User: The site on this VOC domain-containing protein from the Terrabacteria group poses a mixed chemical problem: its strands and loops place aromatic and other greasy side chains beside charged ones. A binder has to cover the former without stranding the latter away from water. I am starting from a helical minibinder of 63 residues.

Target: MSVMTVPAINSVAWFEFGTNQPEKVKEFYGELFDWKYVLNTNTPGVTYHSVMTPGAQQPAGGVWDSEGGFPDYAVFYVVVQDVAATVARAERLGAEVLMAPVSDSAGFTFARLRDTAGNHFGVFSAPAR

Starting binder: SENKKLFKKYYKIIREKAAKKIKEQGKLSDEDRDKIILHISTLRFAYIAGAPLGFMDDLVKLL

This is the structural model for those sequences.
């Protein structure tokens, strides 16, 4: 699935766990919240499950098996209208910029921030159209 | 596809750099932990979004 329905501006578009214990993570949240998991066959050379939350029409996030090759994490991504403007505003609110806005050749723009309490998260914008 | 080939390339680079830092440090410094998380999660998210991954060339050099 390369095309997804983009959520409303300023909403959480995706969350992701990276973990060396993906079965524990999936079991915990599955039992607690009735999340379901679908093996993602589109990501080469990795074990990745998409997360279907109750009532969702499309995946809300993912669980990536690190196999011990990188630190455990949980992060989320917010879709925004203008990444540069959002980053500037976040800095005025006291955020730390971990990765300044970077754009790809198709016009996606990404940035990474740490909020005022120290939490790492991402923002992005899709190409204009 | 080109993006699948680029994903494999960058994933390998990031994994190898992370493994080296973990071996050298045992317990990663907060800074290196944050950098590794930043790079690996950016790669995966850009891939899910369908974004062309070429921009990762410059990003992985900073790790």
């Amino acid at each position: 699935m390369s095309v997804m329905t983009v959520p409303a501006i300023n909403s959480v578009a995706w969350f992701e766990f990276g973990t060396n214990q993906p079965e524990k993570v999936k079991e915990f949240y599955g039992e607690l919240f009735d999340w379901k998991y679908v093996l993602n066959t589109n990501t080469p050379g990795v074990t990745y499950h998409s997360v279907m939350t109750p009532g969702a029409q499309q995946p809300a996030g993912g669980v990536w098996d690190s196999e011990g090759g990188f630190p455990d994490y949980a992060v989320f991504y917010v879709v925004v209208q203008d990444v540069a403007a959002t980053v500037a505003r976040a800095e005025r609110l006291g955020a730390e910029v971990l990765m300044a806005p970077v754009s790809d050749s198709a016009g996606f723009t990404f940035a990474r921030l740490r909020d005022t309490a120290g939490n790492h998260f991402g923002v992005f914008s899709a190409p204009a159209r | 596809s080109e993006n699948k080939k680029l994903f494999k390339k960058y994933y390998k680079i990031i994994r190898e750099k992370a493994a080296k830092k973990i071996k050298e440090q045992g317990k990663l410094s907060d800074e290196d932990r944050d950098k590794i998380i930043l790079h690996i999660s950016t790669l995966r998210f850009a891939y899910i979004a369908g974004a062309p991954l070429g921009f990762m060339d410059d990003l992985v050099k900073l790790l």

How do the two fit together?

Model: Every structure and outcome here is computed, so each verdict reflects a prediction of the interface and not an assay. The binder's second helix lies across target strand residues including W14, W64, Y73, Y77 and F110. Its first helix meets the target loops around P44 and F70, and its third reaches target M99 and V102. Each design is compared with the best so far, which I call the template.

User: What does D34S/R44L do?

Model: Predicted binding is much stronger, and this design becomes the template. Binder L44 keeps the arginine's packing against target E16, Y48 and W64 but gives up a hydrogen bond to target T43. Binder S34 trades a salt bridge with target R114 for a hydrogen bond to target H120. Leucine plausibly suits those aromatic neighbors better than a charged group does, though either change could supply the gain.

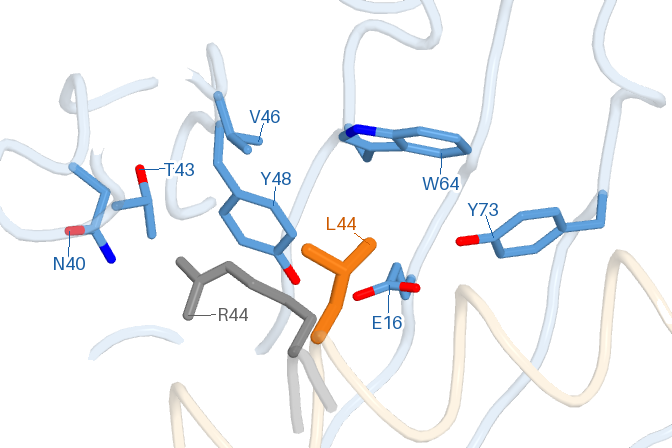
R44L near target E16, Y48 and W64, with the old side chain gray, the new one orange and target residues blue. These views use one predicted model apiece and draw its polar contacts as dashes; a bond that most other predictions lack is treated as absent in the text.

User: What about I36K/L44F?

Model: It is expected to hurt badly, so the template stays. Binder I36 had rested on target F70 and P71, and binder L44 on target E16, Y48 and W64. The variant cannot be placed reliably, leaving no new contacts to interpret. A charge on a greasy patch or an oversized ring could be responsible.

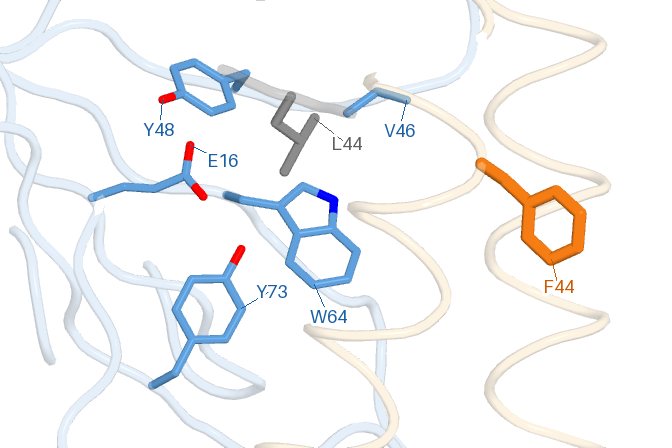
L44F, laid onto the earlier design's pose, beside target E16, Y48 and W64.

User: And I37W/I48W?

Model: Predicted binding is much weaker. At binder position 37, tryptophan reaches target V75 but leaves P71; at position 48, it keeps target W14 but leaves Y48. Binder R33 and S34 also lose their hydrogen bonds to target D72 and H120, respectively. The bulky rings may disturb how the helix sits.

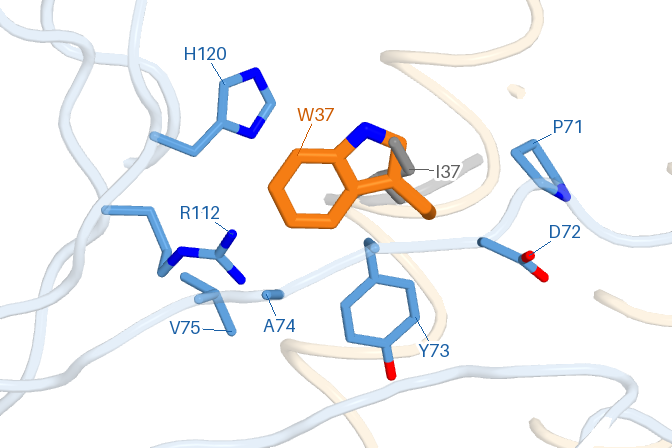
I37W among target P71, Y73, V75 and H120.

User: How does I40A/T42A fare?

Model: The pair is computed to be unfavorable. Binder A40 still touches target W64 but no longer reaches Y73. Binder A42 keeps target F110, losing the threonine's contact with target M99 and its hydrogen bond to R112. Both truncations remove interactions, and either may account for the cost.

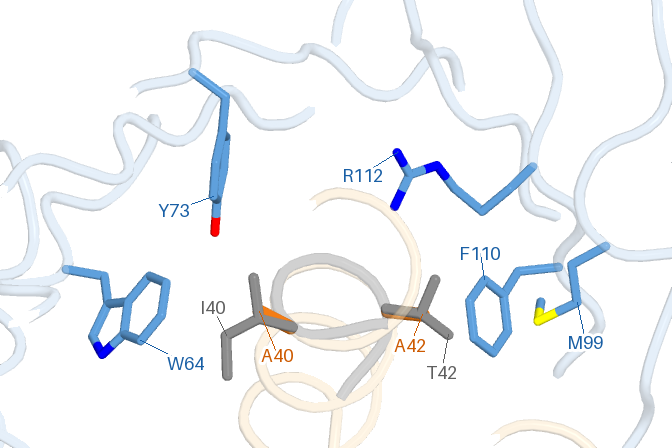
I40A/T42A with target W64, Y73, M99, F110 and R112.

User: What happens with I36F/H39A?

Model: This is expected to help, and both changes join the template. Binder F36 lies against target F70, where isoleucine touched both F70 and P71. Binder I14 now meets target F70 too, while binder R15 gains target W64 and a hydrogen bond to the G68 backbone. Binder position 39 has no consistent target contact before or after. Better packing around that loop is a plausible reason, but an indirect contribution from alanine, which favors helices, remains possible.

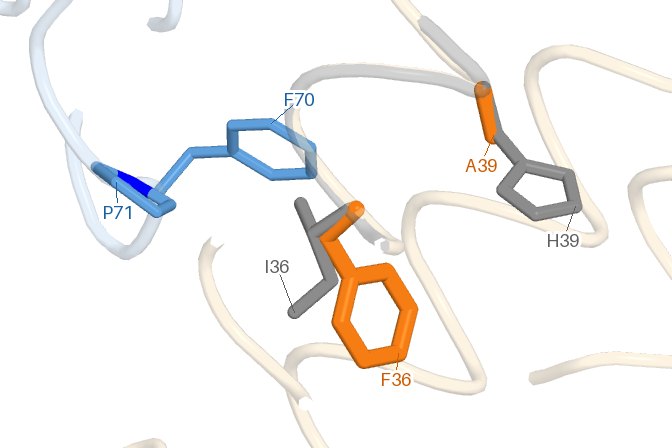
I36F/H39A, shown with target F70 and P71.

User: What about R15G/I40H?

Model: Predicted binding is weaker, and the template is kept. Binder R15 had leaned on target W64 and F70 and hydrogen bonded to the backbone of S66 and G68. Glycine does none of this and may also loosen the helix. Binder H40 retains target W64 and F70 and forms a hydrogen bond to Y73, where isoleucine simply packed, but the pair still falls short.

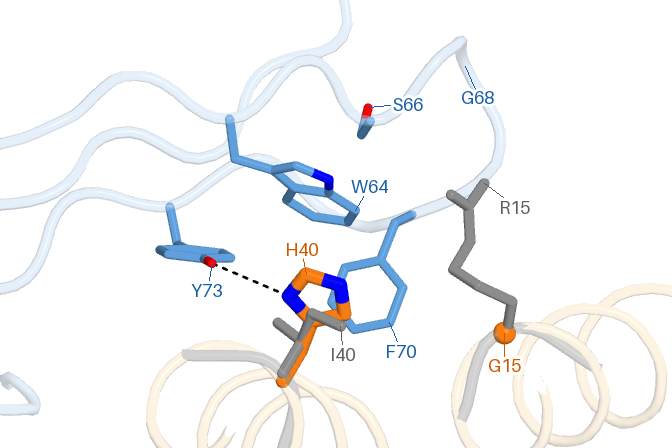
R15G/I40H near target W64, S66, G68, F70 and Y73.

User: How about L38Y/T42W?

Model: It is predicted to be damaging. Binder Y38 meets target L98 and R112, just as leucine did. Binder W42 spreads onto target Y77, F110 and F124 but forfeits the hydrogen bond to R112, and binder F45 loses target F108 and F110. The tryptophan may be competing with its own neighbor for space.

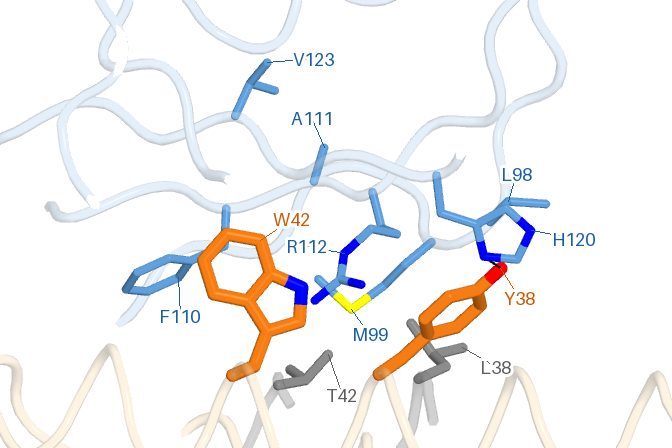
L38Y/T42W beside target L98, M99, F110 and R112.

User: What does K8I/Y47F do?

Model: Predicted binding is about the same, so neither change is adopted. Binder I8 touches target P44, as lysine did. Binder F47 preserves the packing on target N42, T43 and P44 without the hydrogen bond to the N42 backbone, which suggests that the tyrosine hydroxyl is dispensable.

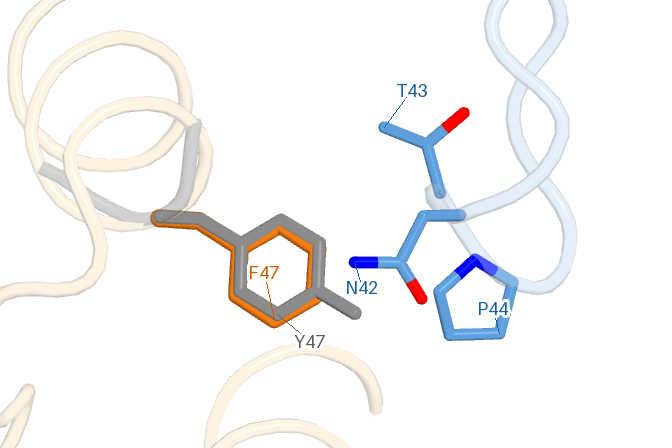
Y47F against target N42, T43 and P44.

User: And P52L/L59P?

Model: These changes are expected to hurt. In the binder's loop, L52 replaces proline's packing on target D104 with a backbone hydrogen bond to it. Binder P59 loses the leucine's contact with target M99, and binder A46 loses target F110. Proline lacks the backbone NH that a helix uses, so it may distort the third helix, though its effect is not isolated.

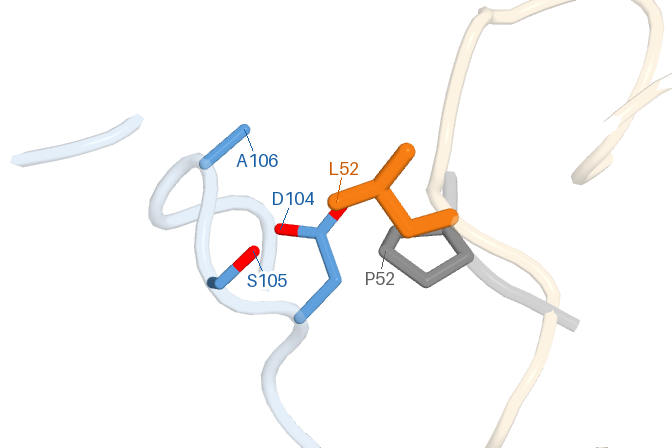
P52L beside target D104, S105 and A106.

User: What is the result of S41M/F45N?

Model: It is computed to be strongly unfavorable. Binder S41 had touched target Y73 and hydrogen bonded to R112 and, through its own backbone, to Y77; methionine only grazes target E16, Y48 and Y77. Binder F45 had nestled among target W14, Y77, F108, F110 and F124, of which asparagine keeps just F110. The design appears to sacrifice both a polar anchor and the filling of an aromatic pocket.

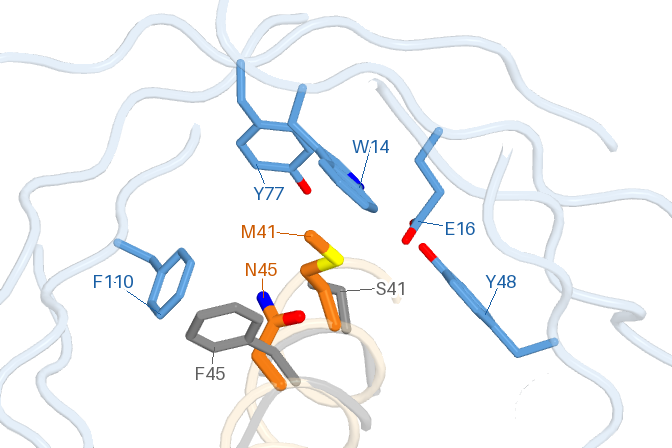
S41M/F45N near target W14, E16, Y48, Y77 and F110, with the old binder laid onto the new pose.

User: How does F7Y/I40T compare?

Model: Predicted binding is weaker. Binder Y7 adds a hydrogen bond to the backbone of target P44 but leaves V46. Binder T40 holds target W64 and F70 while losing Y73, and binder Y47 slips off target N42 and P44. The new hydrogen bond apparently does not repay the lost packing.

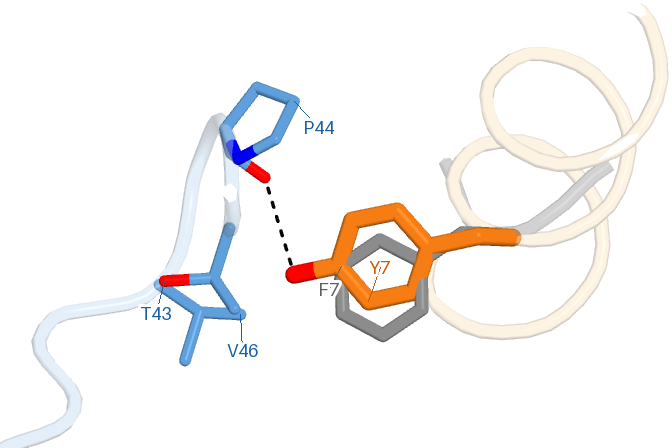
F7Y next to target T43, P44 and V46.

User: What about R33D/F36Y?

Model: The pair is predicted to be damaging. Binder D33 stays on target P71 but loses the arginine's hydrogen bond to the backbone of target D72, and its negative charge may be unwelcome near that aspartate. Binder Y36 meets target F70, as phenylalanine did. The contacts point more toward R33D, without excluding a cost from the added hydroxyl.

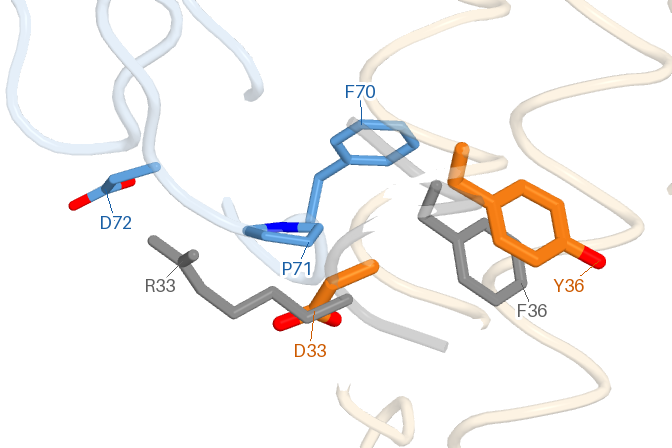
R33D/F36Y with target F70, P71 and D72.

User: And Y11L/I37V?

Model: This is computed to be unfavorable. Binder L11 touches target G45 and V46 but lacks the tyrosine's packing and hydrogen bond with target W64. Binder R15 also lets go of target W64, S66 and G68, bonding to the G45 backbone instead. Binder V37 keeps the isoleucine's partners, target P71, Y73 and H120, so the rearranged contacts of the first helix seem the likelier cause.

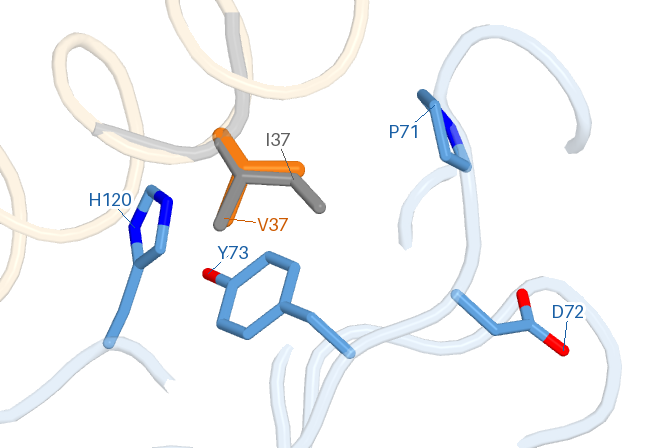
I37V among target P71, Y73 and H120.

User: What does D30P/T42S do?

Model: It is predicted to be tolerated, with no clear gain, and the template stands. Binder position 30 makes no lasting target contact in either form. Binder S42 touches target F110 in place of M99 and keeps the hydrogen bond to target R112. A small hydroxyl-bearing side chain seems sufficient here.

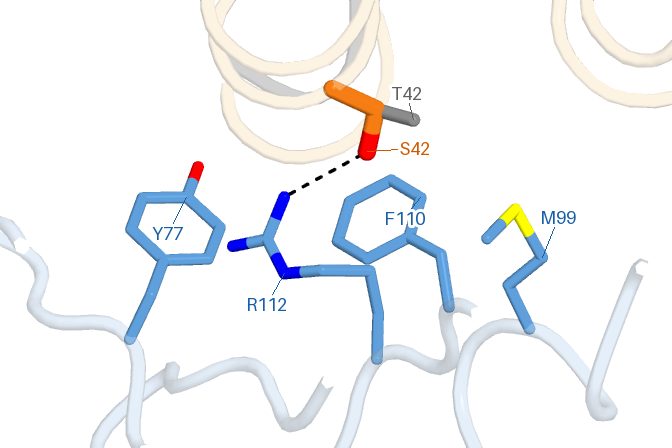
T42S near target M99, F110 and R112.

User: How about K8I/L44I?

Model: Predicted binding is essentially unchanged, and the changes are not carried forward. Binder I8 again rests on target P44. Binder I44 loses target E16 but retains Y48 and W64, consistent with a medium-sized aliphatic side chain serving mainly to cover those rings.

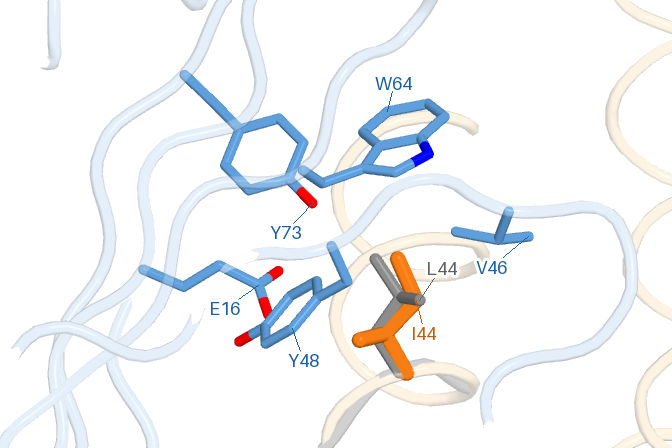
L44I beside target E16, Y48 and W64.

User: What happens with F7V/A46L?

Model: It is computed to be roughly neutral, leaving the template as it is. Binder V7 keeps target P44 but loses T43 and V46, while binder L46 adds target F108 to the alanine's contact with F110. Both positions may be permissive, or a loss at one may offset a gain at the other.

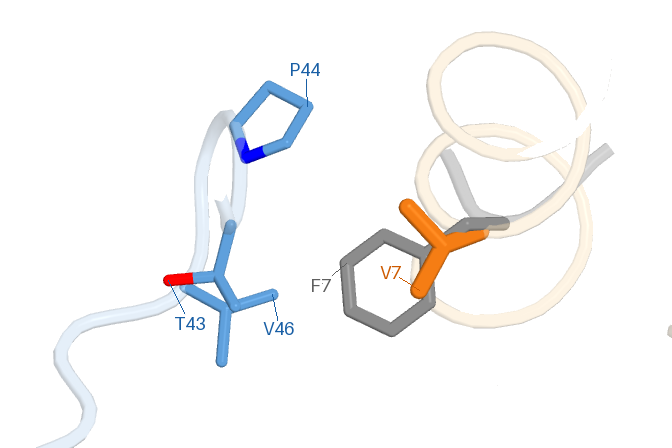
F7V with target T43, P44 and V46.

User: And F7I/S41F?

Model: Predicted binding is far weaker, and the binder shifts on the target. Binder F41 gives up the serine's hydrogen bonds and settles against target W14, Y77, F110 and F124, which binder F45 contacts in the template. Binder I7 retains only target T43, and binder I14 leaves target F70. Since a smaller residue at position 7 is tolerated in F7V/A46L, bulk at position 41 is the likelier problem.

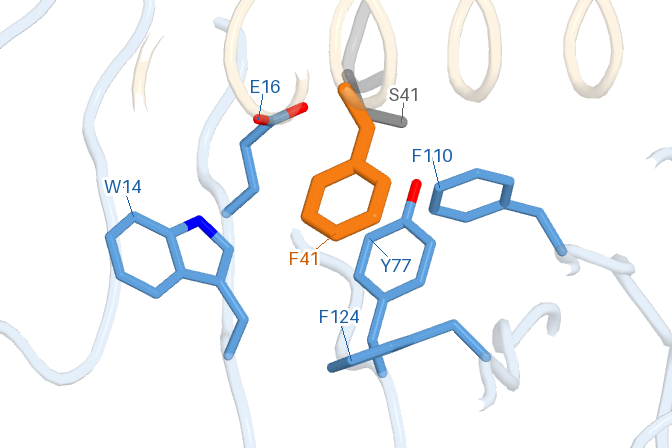
S41F near target W14, Y77, F110 and F124, with the old binder laid onto the new pose.

User: Which design is best overall?

Model: The one carrying D34S/I36F/H39A/R44L. Its predicted binding is much stronger than the starting binder's, and its interface is modelled with confidence.

Final binder: SENKKLFKKYYKIIREKAAKKIKEQGKLSDEDRSKFILAISTLLFAYIAGAPLGFMDDLVKLL

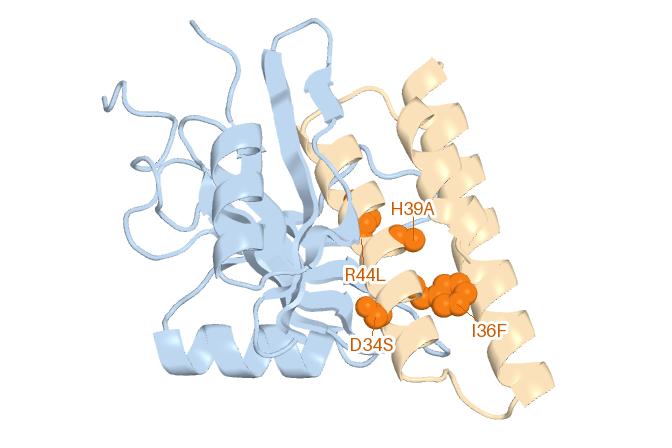
The whole final complex, with the target pale blue, the binder pale orange and side chains that differ from the start as orange spheres.

User: So what does this target want from a binder?

Model: The predictions favor a second helix with closely fitted hydrophobic side chains, although the changes come in pairs, so preferences at single positions are inferences. Binder position 44 suits leucine or isoleucine against target Y48 and W64. Binder F45 fills the aromatic pocket around target Y77 and F110, binder I37 and I40 flank target Y73, and binder F36 covers target F70.

Around that core, they favor specific polar contacts: binder S41 and a threonine or serine at 42 toward target R112, binder S34 toward target R114 and H120, and binder R33 toward the backbone of target D72. On the other helices, binder Y11 and R15 hold target W64 and the loop after it, and binder L59 covers target M99. Binder positions 8, 30 and 46 appear more forgiving, as does removing the hydroxyl of binder Y47.

The predictions argue against large residues at binder position 41, tryptophan at 37, 42 or 48, smaller or polar replacements at 40 and 45, and glycine at 15 or proline at 59. Touching more of the target is not enough when a side chain appears to displace the neighbors that already fit.